# Fitting a minibinder to cytochrome c

The surface this binder covers is a patch of helices and glycine-rich loop on cytochrome c from Pseudomonadota, with hydrophobic side chains set among charged ones. The binder is a small protein of 79 residues.

Target: MSRPFLAFILLSIPALTLAQAPEPPPDHRHLVEMPTLQRELLREEMQEHLIAYQRILELLARGELAQAGEMAENTMGISTMGKHAAATRGLGGPGRFMPDGMRQMGFAMHESASEFAKVAEQGDLQEALKALHELTATCVACHMSFRTR

Starting binder: MAEVKFTRKGLAIATDDDEFAGSDLEGIKEAIEEAKKKGIKLDKAKFNEAEVKDFLWWIPGLTDKDVDEIIKLLKELLE

Modelled complex:
Amino acid sequence: MSRPFLAFILLSIPALTLAQAPEPPPDHRHLVEMPTLQRELLREEMQEHLIAYQRILELLARGELAQAGEMAENTMGISTMGKHAAATRGLGGPGRFMPDGMRQMGFAMHESASEFAKVAEQGDLQEALKALHELTATCVACHMSFRTR
Amino acid sequence: MAEVKFTRKGLAIATDDDEFAGSDLEGIKEAIEEAKKKGIKLDKAKFNEAEVKDFLWWIPGLTDKDVDEIIKLLKELLE
Repeated sequence: MSRPFLAFILLSIPALTLAQAPEPPPDHRHLVEMPTLQRELLREEMQEHLIAYQRILELLARGELAQAGEMAENTMGISTMGKHAAATRGLGGPGRFMPDGMRQMGFAMHESASEFAKVAEQGDLQEALKALHELTATCVACHMSFRTR
Repeated sequence: MAEVKFTRKGLAIATDDDEFAGSDLEGIKEAIEEAKKKGIKLDKAKFNEAEVKDFLWWIPGLTDKDVDEIIKLLKELLE
């Protein structure tokens, strides 16, 4: 009487580890810290500037250069630089908490917007587009250099 | 009567006939002193301290102490 031999094959199951998500590319922009209120006011203002920029392009395309200039002055011009006083109850808008390099770029943006407004009133579309290009360059310079988050 | 205006030349004290402007601490203090020498007064109804401070904080190199000093000097013109 022979007994059967049973062979057991043990399969080892390797532990599966989930790969971590890839890290995003490094952000080389300078992080600017500011209080939550001022950061939110800056974010809202950046959206308003983009909306205004779209409207300025529409007005220029219609040949309404003076109105394009007025839009730029009233949303981005030097005359707007006190605009956060009420919302901050005199504690200061985003500019108070910016490093000097960012303040310099911000002042240049407001200045370029006022210059565009002056040029646009003169009624030459090519000159107005050159001035708008200078304004746009100030937007790009700041956005390539700084972040608030 | 004069008012404070925000300009490409910086902070200005302006009447119909005169404008005194500065783009840094020294220049702004000189503009205020020149207006004072001419007996120029700021129109209190048009002076908004909080808006002027909000503008001044955009000027590179101005500290919070500098902004407070400029406001103090401007208030001497309100008399």

Each round applies mutations to the reference, the best design so far, and they carry forward only if the variant becomes the new reference. All structures and outcomes here are a model's predictions, untested by experiment. Target residues are marked as such; all others belong to the binder.

## The binder's loops and second helix

Q: What happens in round 1, with Thr7 to Ile, Gly61 to Asn and Asp64 to Glu?

A: The variant is predicted to bind far worse than the start. Loop positions 61 and 62 lose their backbone hydrogen bonds to target Asp100 and Arg103, while Glu64 keeps the salt bridge to target Arg96. Replacing the flexible glycine may reshape the loop.

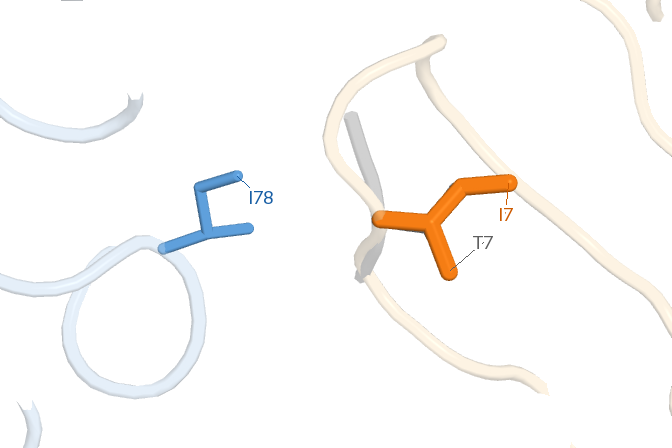
Thr7 to Ile beside target Ile78, with the old side chain gray, the new one orange and the target's residues blue. Dashes in these pictures mark polar contacts in a single prediction; the text goes by what most predictions agree on, which may be fewer bonds.

Q: How do Asp54 to Gln and Trp57 to Asn, in the second helix, fare in round 2?

A: They are predicted to diminish binding. Gln54 trades hydrogen bonds with the backbone of target His84 and Gly93 for others nearby. Asn57 loses the large ring's packing against target Leu91 and Gly92. Either change could be costly.

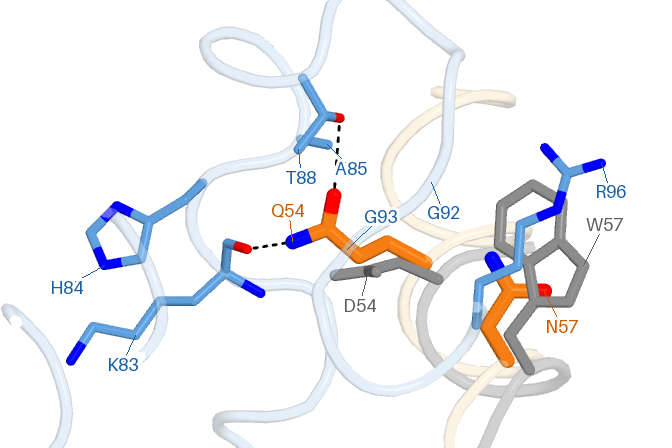
Asp54 to Gln and Trp57 to Asn, with target His84, Thr88, Gly93 and Arg96.

Q: What do the loop mutations Thr7 to Val and Leu62 to Phe do in round 3?

A: Predicted binding is about the same, and the reference stays. Position 7 still only grazes the target, and position 62 bonds to target Arg103 through its backbone, which either residue can offer.

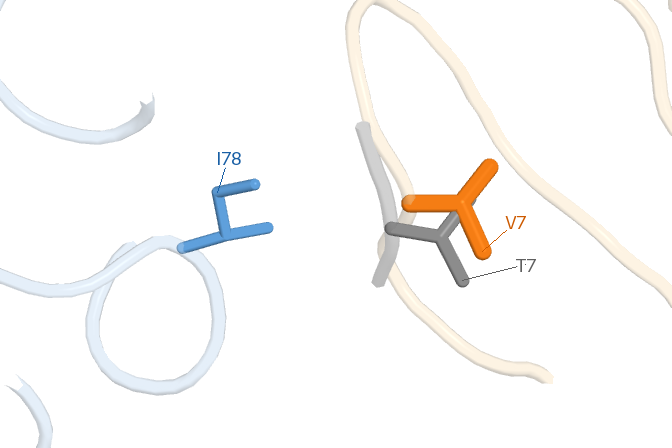
Thr7 to Val next to target Ile78.

Q: And round 4, with Asp18 to Glu, Asp43 to Ser and Leu62 to Val, all in loops?

A: This variant is predicted to bind far better and becomes the reference. The contacts do not explain why: positions 18 and 43 make no lasting contact, and Val62 keeps the same backbone bond. Arg8 leaves target Glu111 for salt bridges with target Glu73 and Glu121, but it does so in round 2 as well.

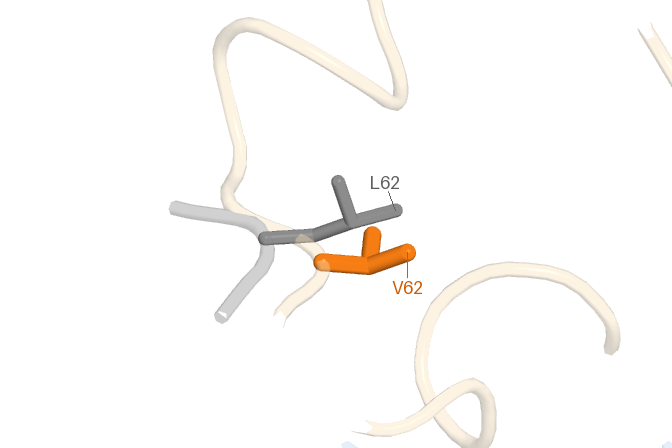
Leu62 to Val, with no target residue near enough to draw.

## Around the target's Met81 and Phe107

Q: What follows from Phe55 to Ser and Pro60 to Met in round 5?

A: The pair is far inferior by the score. Phe55, in the second helix, lies against target Ile78 and Met81; serine gains hydrogen bonds to the target backbone but loses the isoleucine. Met60 gives up proline's hold on target Gln104 and Phe107. Lost hydrophobic packing is a likely cost.

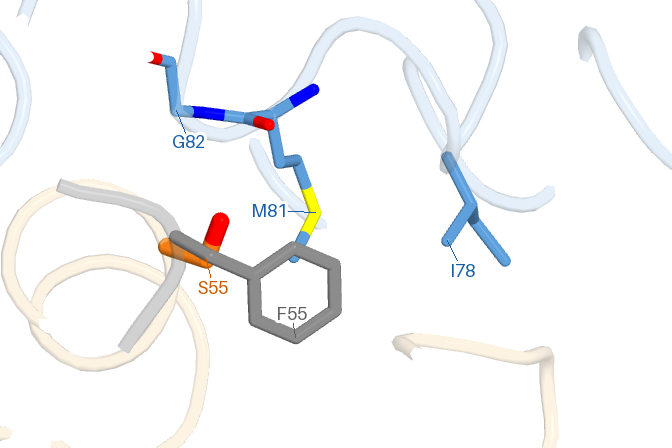
Phe55 to Ser, with target Ile78, Met81 and Gly82.

Q: How does round 6 go, with Pro60 to Val, Val62 to Tyr and Asp64 to Leu?

A: It is predicted to bind far worse. The variant cannot be placed reliably, so its contacts are unknown, though leucine cannot reproduce the salt bridge from Asp64 to target Arg96.

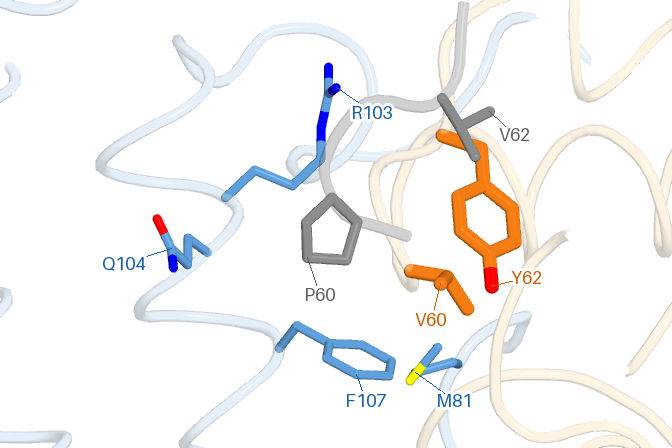
Pro60 to Val and Val62 to Tyr, overlaid on the reference pose near target Arg103, Gln104 and Phe107.

## Along the target's glycine-rich loop

Q: What comes of Ala50 to Ser and Asp54 to His in round 7?

A: They are predicted to diminish binding sharply. In the reference, Asp54 hydrogen-bonds to the backbone of target Lys83, His84, Ala85 and Gly93, a natural setting for a compact carboxylate. Histidine keeps only the last of these bonds, and a new one to target Thr88 apparently cannot compensate. Ser50, like alanine, hardly reaches the target.

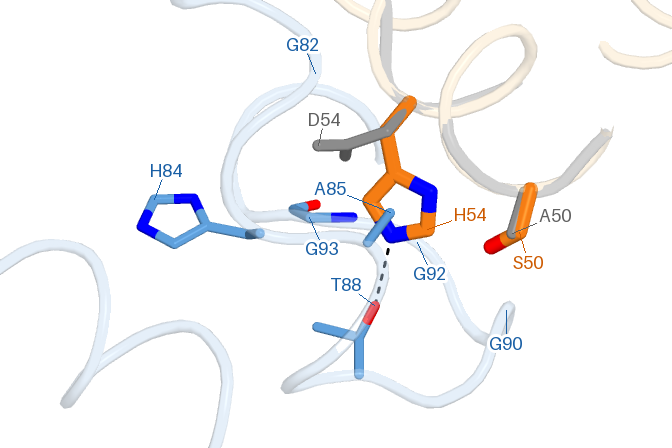
Asp54 to His and Ala50 to Ser, with target His84, Ala85, Thr88 and Gly93.

Q: What about Asp54 to Asn, Ile59 to Lys and Val62 to Leu in round 8?

A: The variant is far inferior by the score. Asparagine is close to aspartate in shape, yet retains only the hydrogen bond to target Gly93, suggesting that the carboxylate itself matters. The other mutations may contribute: Lys59 settles against target Phe107, and Leu62 loses the bond to target Arg103.

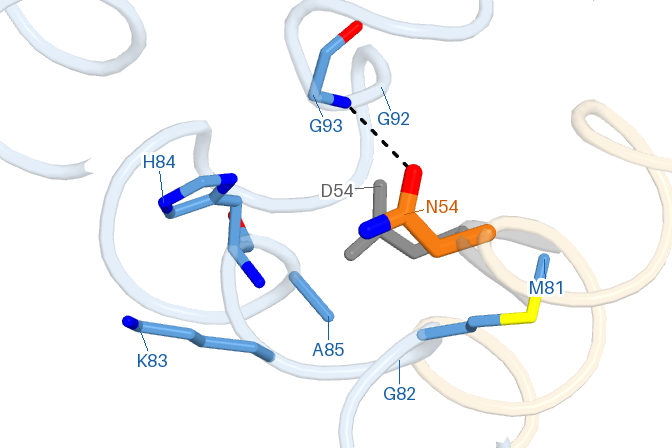
Asp54 to Asn among target Gly82, Lys83, His84, Ala85 and Gly93.

Q: Where do Phe6 to Asp, Glu51 to Val and Asp54 to His lead in round 9?

A: The design is predicted to bind far worse, with no dependable placement. It again lacks the Asp54 carboxylate, and also replaces the side chains that rest on target Ser79 and Ala85, so the causes cannot be separated.

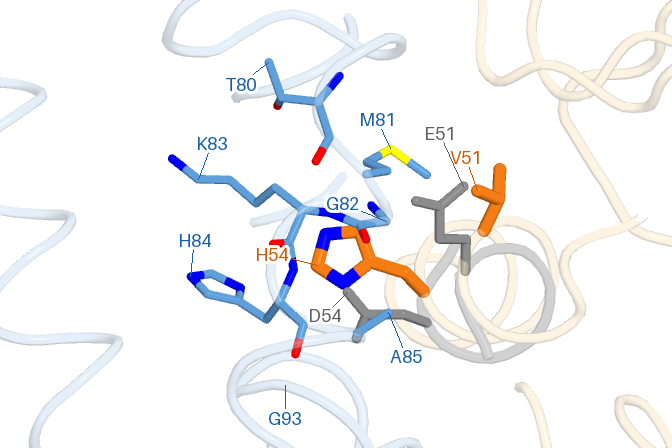
Asp54 to His and Glu51 to Val, overlaid on the reference pose near target Gly82, His84 and Ala85.

Q: What is the effect of Ala50 to Pro and Pro60 to Val in round 10?

A: These are predicted to diminish binding greatly, and the binder's position becomes uncertain. Proline may strain the second helix, while removing it from position 60 may loosen the loop facing target Phe107.

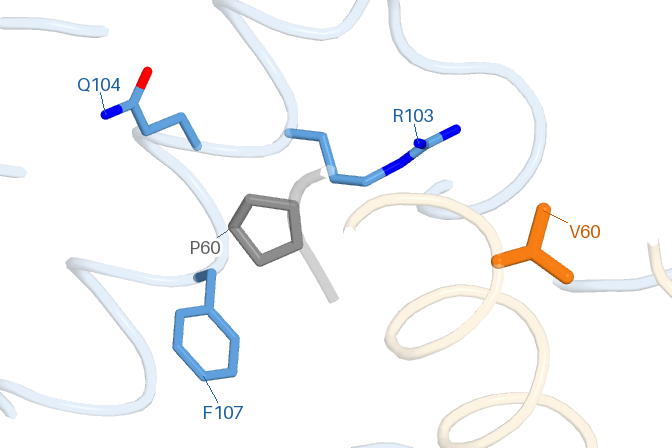
Pro60 to Val, overlaid on the reference pose by target Arg103, Gln104 and Phe107.

## The binder's first strand and its neighboring loop

Q: How do Thr7 to Gln and Asp64 to Tyr perform in round 11?

A: They are far inferior by the score. Position 7 still just brushes the target. In the third helix, Tyr64 touches and hydrogen-bonds to target Arg96, but the salt bridge is gone. That may matter, although round 1 keeps the bridge and also fares poorly.

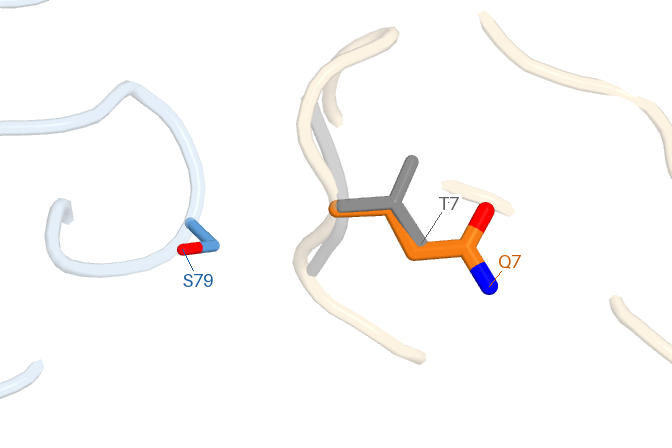
Thr7 to Gln beside target Ser79.

Q: What does round 12 show, with Arg8 to His and Val62 to Met?

A: The variant is level by the score and is not kept. His8 drops the salt bridges to target Glu73 and Glu121, and Met62 loses the backbone bond to target Arg103. These contacts seem dispensable, perhaps because water competes for them.

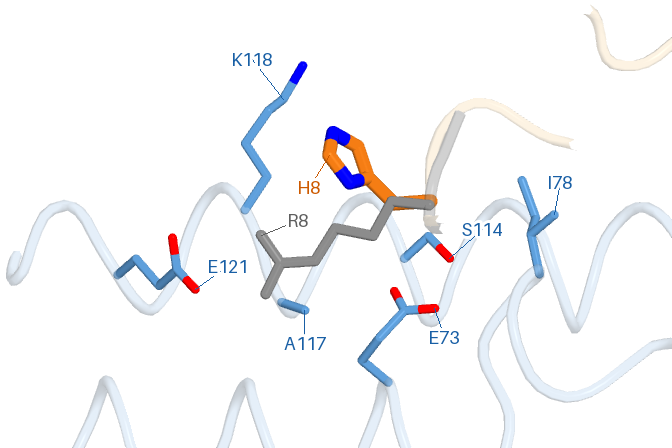
Arg8 to His, with target Glu73, Ser114, Ala117 and Glu121.

Q: What happens with Phe6 to Pro, Ala14 to Pro and Asp16 to Glu in round 13?

A: Predicted binding hardly changes, so the reference stands. Pro6, in the first strand, keeps phenylalanine's contact with target Ser79 and adds target Met81. Positions 14 and 16 make no lasting contact before or after.

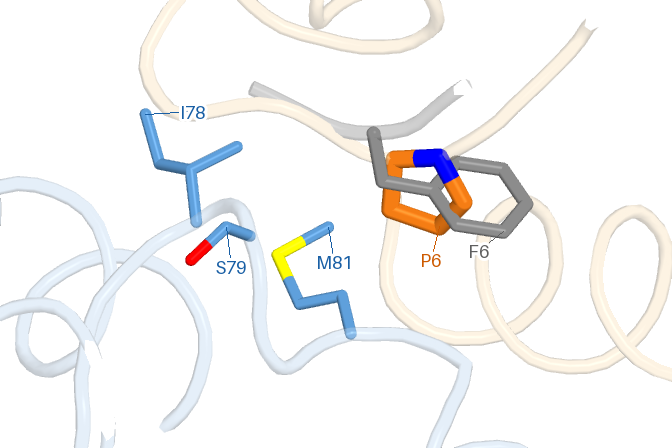
Phe6 to Pro near target Ile78, Ser79 and Met81.

Q: And when round 14 pairs Phe6 to Pro with Ala50 to Asp?

A: The pair is predicted to boost binding, and both mutations enter the reference. Pro6 makes the same contacts as in round 13, while Asp50 rests against target Gly90, which alanine only skims. The comparison points toward Asp50, though it is never tried alone.

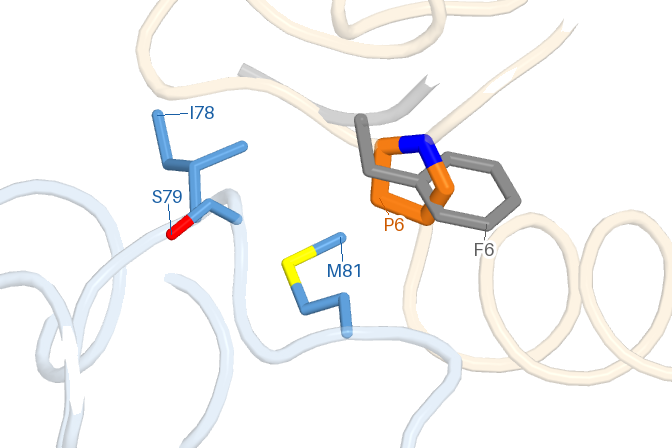
Phe6 to Pro, facing target Ile78, Ser79 and Met81.

## Around the target's Ile78 and Gly82

Q: What do Gly10 to Asn, Glu51 to Lys and Val62 to Arg bring in round 15?

A: The variant is predicted to bind far worse. Positions 10 and 51 keep their contacts. Arg62 gains a hydrogen bond to the backbone of target Arg96 but puts a positive charge near target Arg103, making repulsion a plausible cause.

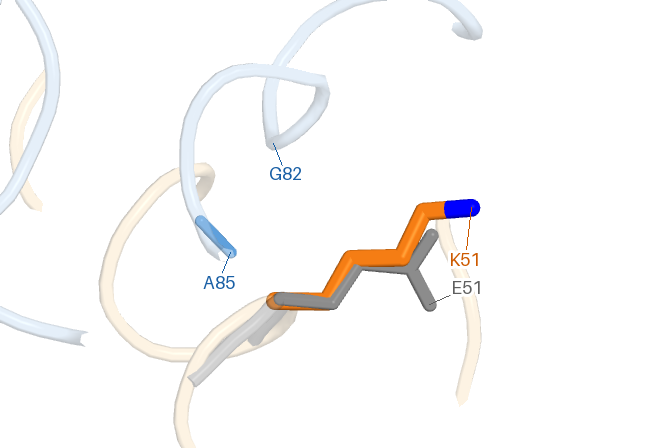
Glu51 to Lys, with target Gly82 and Ala85.

Q: How does round 16 turn out, with Phe55 to Trp and Pro60 to Val?

A: It is far inferior by the score. Both positions keep their packing partners, and Trp55 adds a hydrogen bond to the backbone of target Ile78. However, Pro6 loses target Met81 and Asp54 loses its bond to target Lys83, so the larger ring or altered loop may disturb the wider fit.

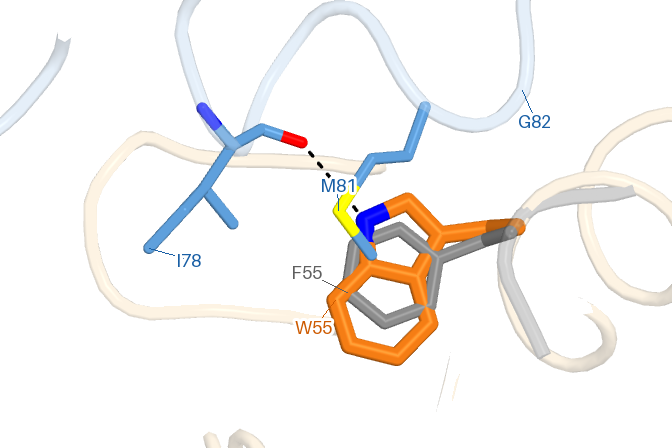
Phe55 to Trp beside target Ile78, Met81 and Gly82.

Q: What results from Thr7 to Tyr, Asp54 to Leu and Pro60 to Trp in round 17?

A: They are predicted to diminish binding steeply, leaving no trustworthy complex to inspect. Leucine's side chain cannot make aspartate's hydrogen bonds, and tryptophan may fit poorly in proline's place.

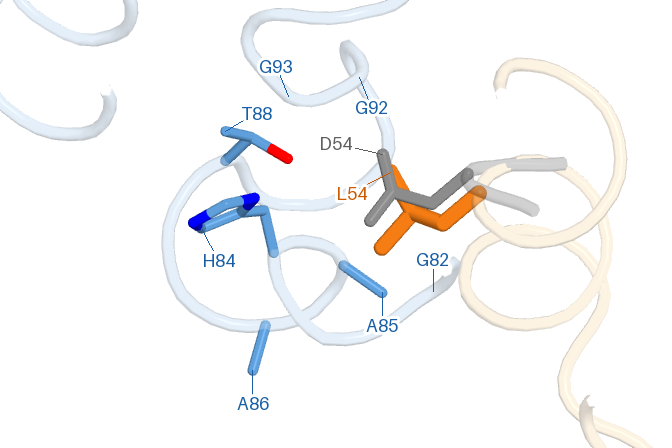
Asp54 to Leu, overlaid on the reference pose near target Gly82, His84, Ala85 and Gly93.

Q: What of Pro6 to Ser, Arg8 to Phe and Glu51 to His in round 18?

A: The variant is predicted to bind about as well as the reference, which stays. Phe8 still touches target Glu73 but forms no salt bridges. Ser6 and His51 add hydrogen bonds to the backbone of target Met81 and Gly82, possibly offsetting any loss.

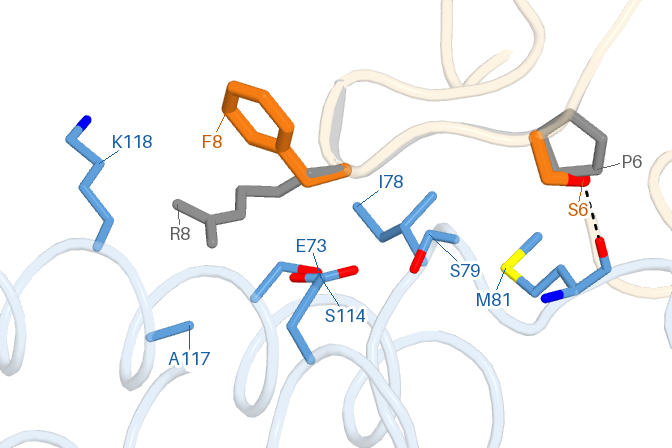
Arg8 to Phe and Pro6 to Ser, with target Glu73, Ser79 and Met81.

## The whole interface

The best design comes from round 14 and is predicted to bind far better than the start, with a confidently modelled interface. It carries Phe6 to Pro, Asp18 to Glu, Asp43 to Ser, Ala50 to Asp and Leu62 to Val.

Final binder: MAEVKPTRKGLAIATDDEEFAGSDLEGIKEAIEEAKKKGIKLSKAKFNEDEVKDFLWWIPGVTDKDVDEIIKLLKELLE

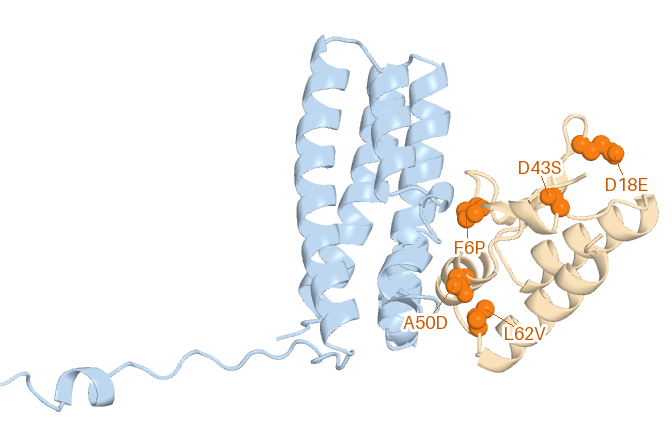
The final complex, with the target pale blue, the binder pale orange and side chains that differ from the start as orange spheres.

The predictions favor a compact carboxylate at position 54, bonded to the target's backbone, with aromatic residues alongside: Phe55 on target Ile78 and Met81, Trp57 on target Leu91 and Arg96, and Trp58 on target Met81 and Met98. They also favor Pro60 against target Phe107 and Asp64 paired with target Arg96. Every variant replacing Asp54, Phe55, Trp57, Pro60 or Asp64 is predicted to bind worse, although those mutations always come with others, and Trp58 is never varied.

Positions 6 and 8 accept quite different side chains, and aspartate appears useful at 50. At 62 the predictions favor valine and tolerate phenylalanine or methionine. They argue against placing positive charge there, close to target Arg103, and against giving up Asp54 or Pro60, even for a residue of similar size.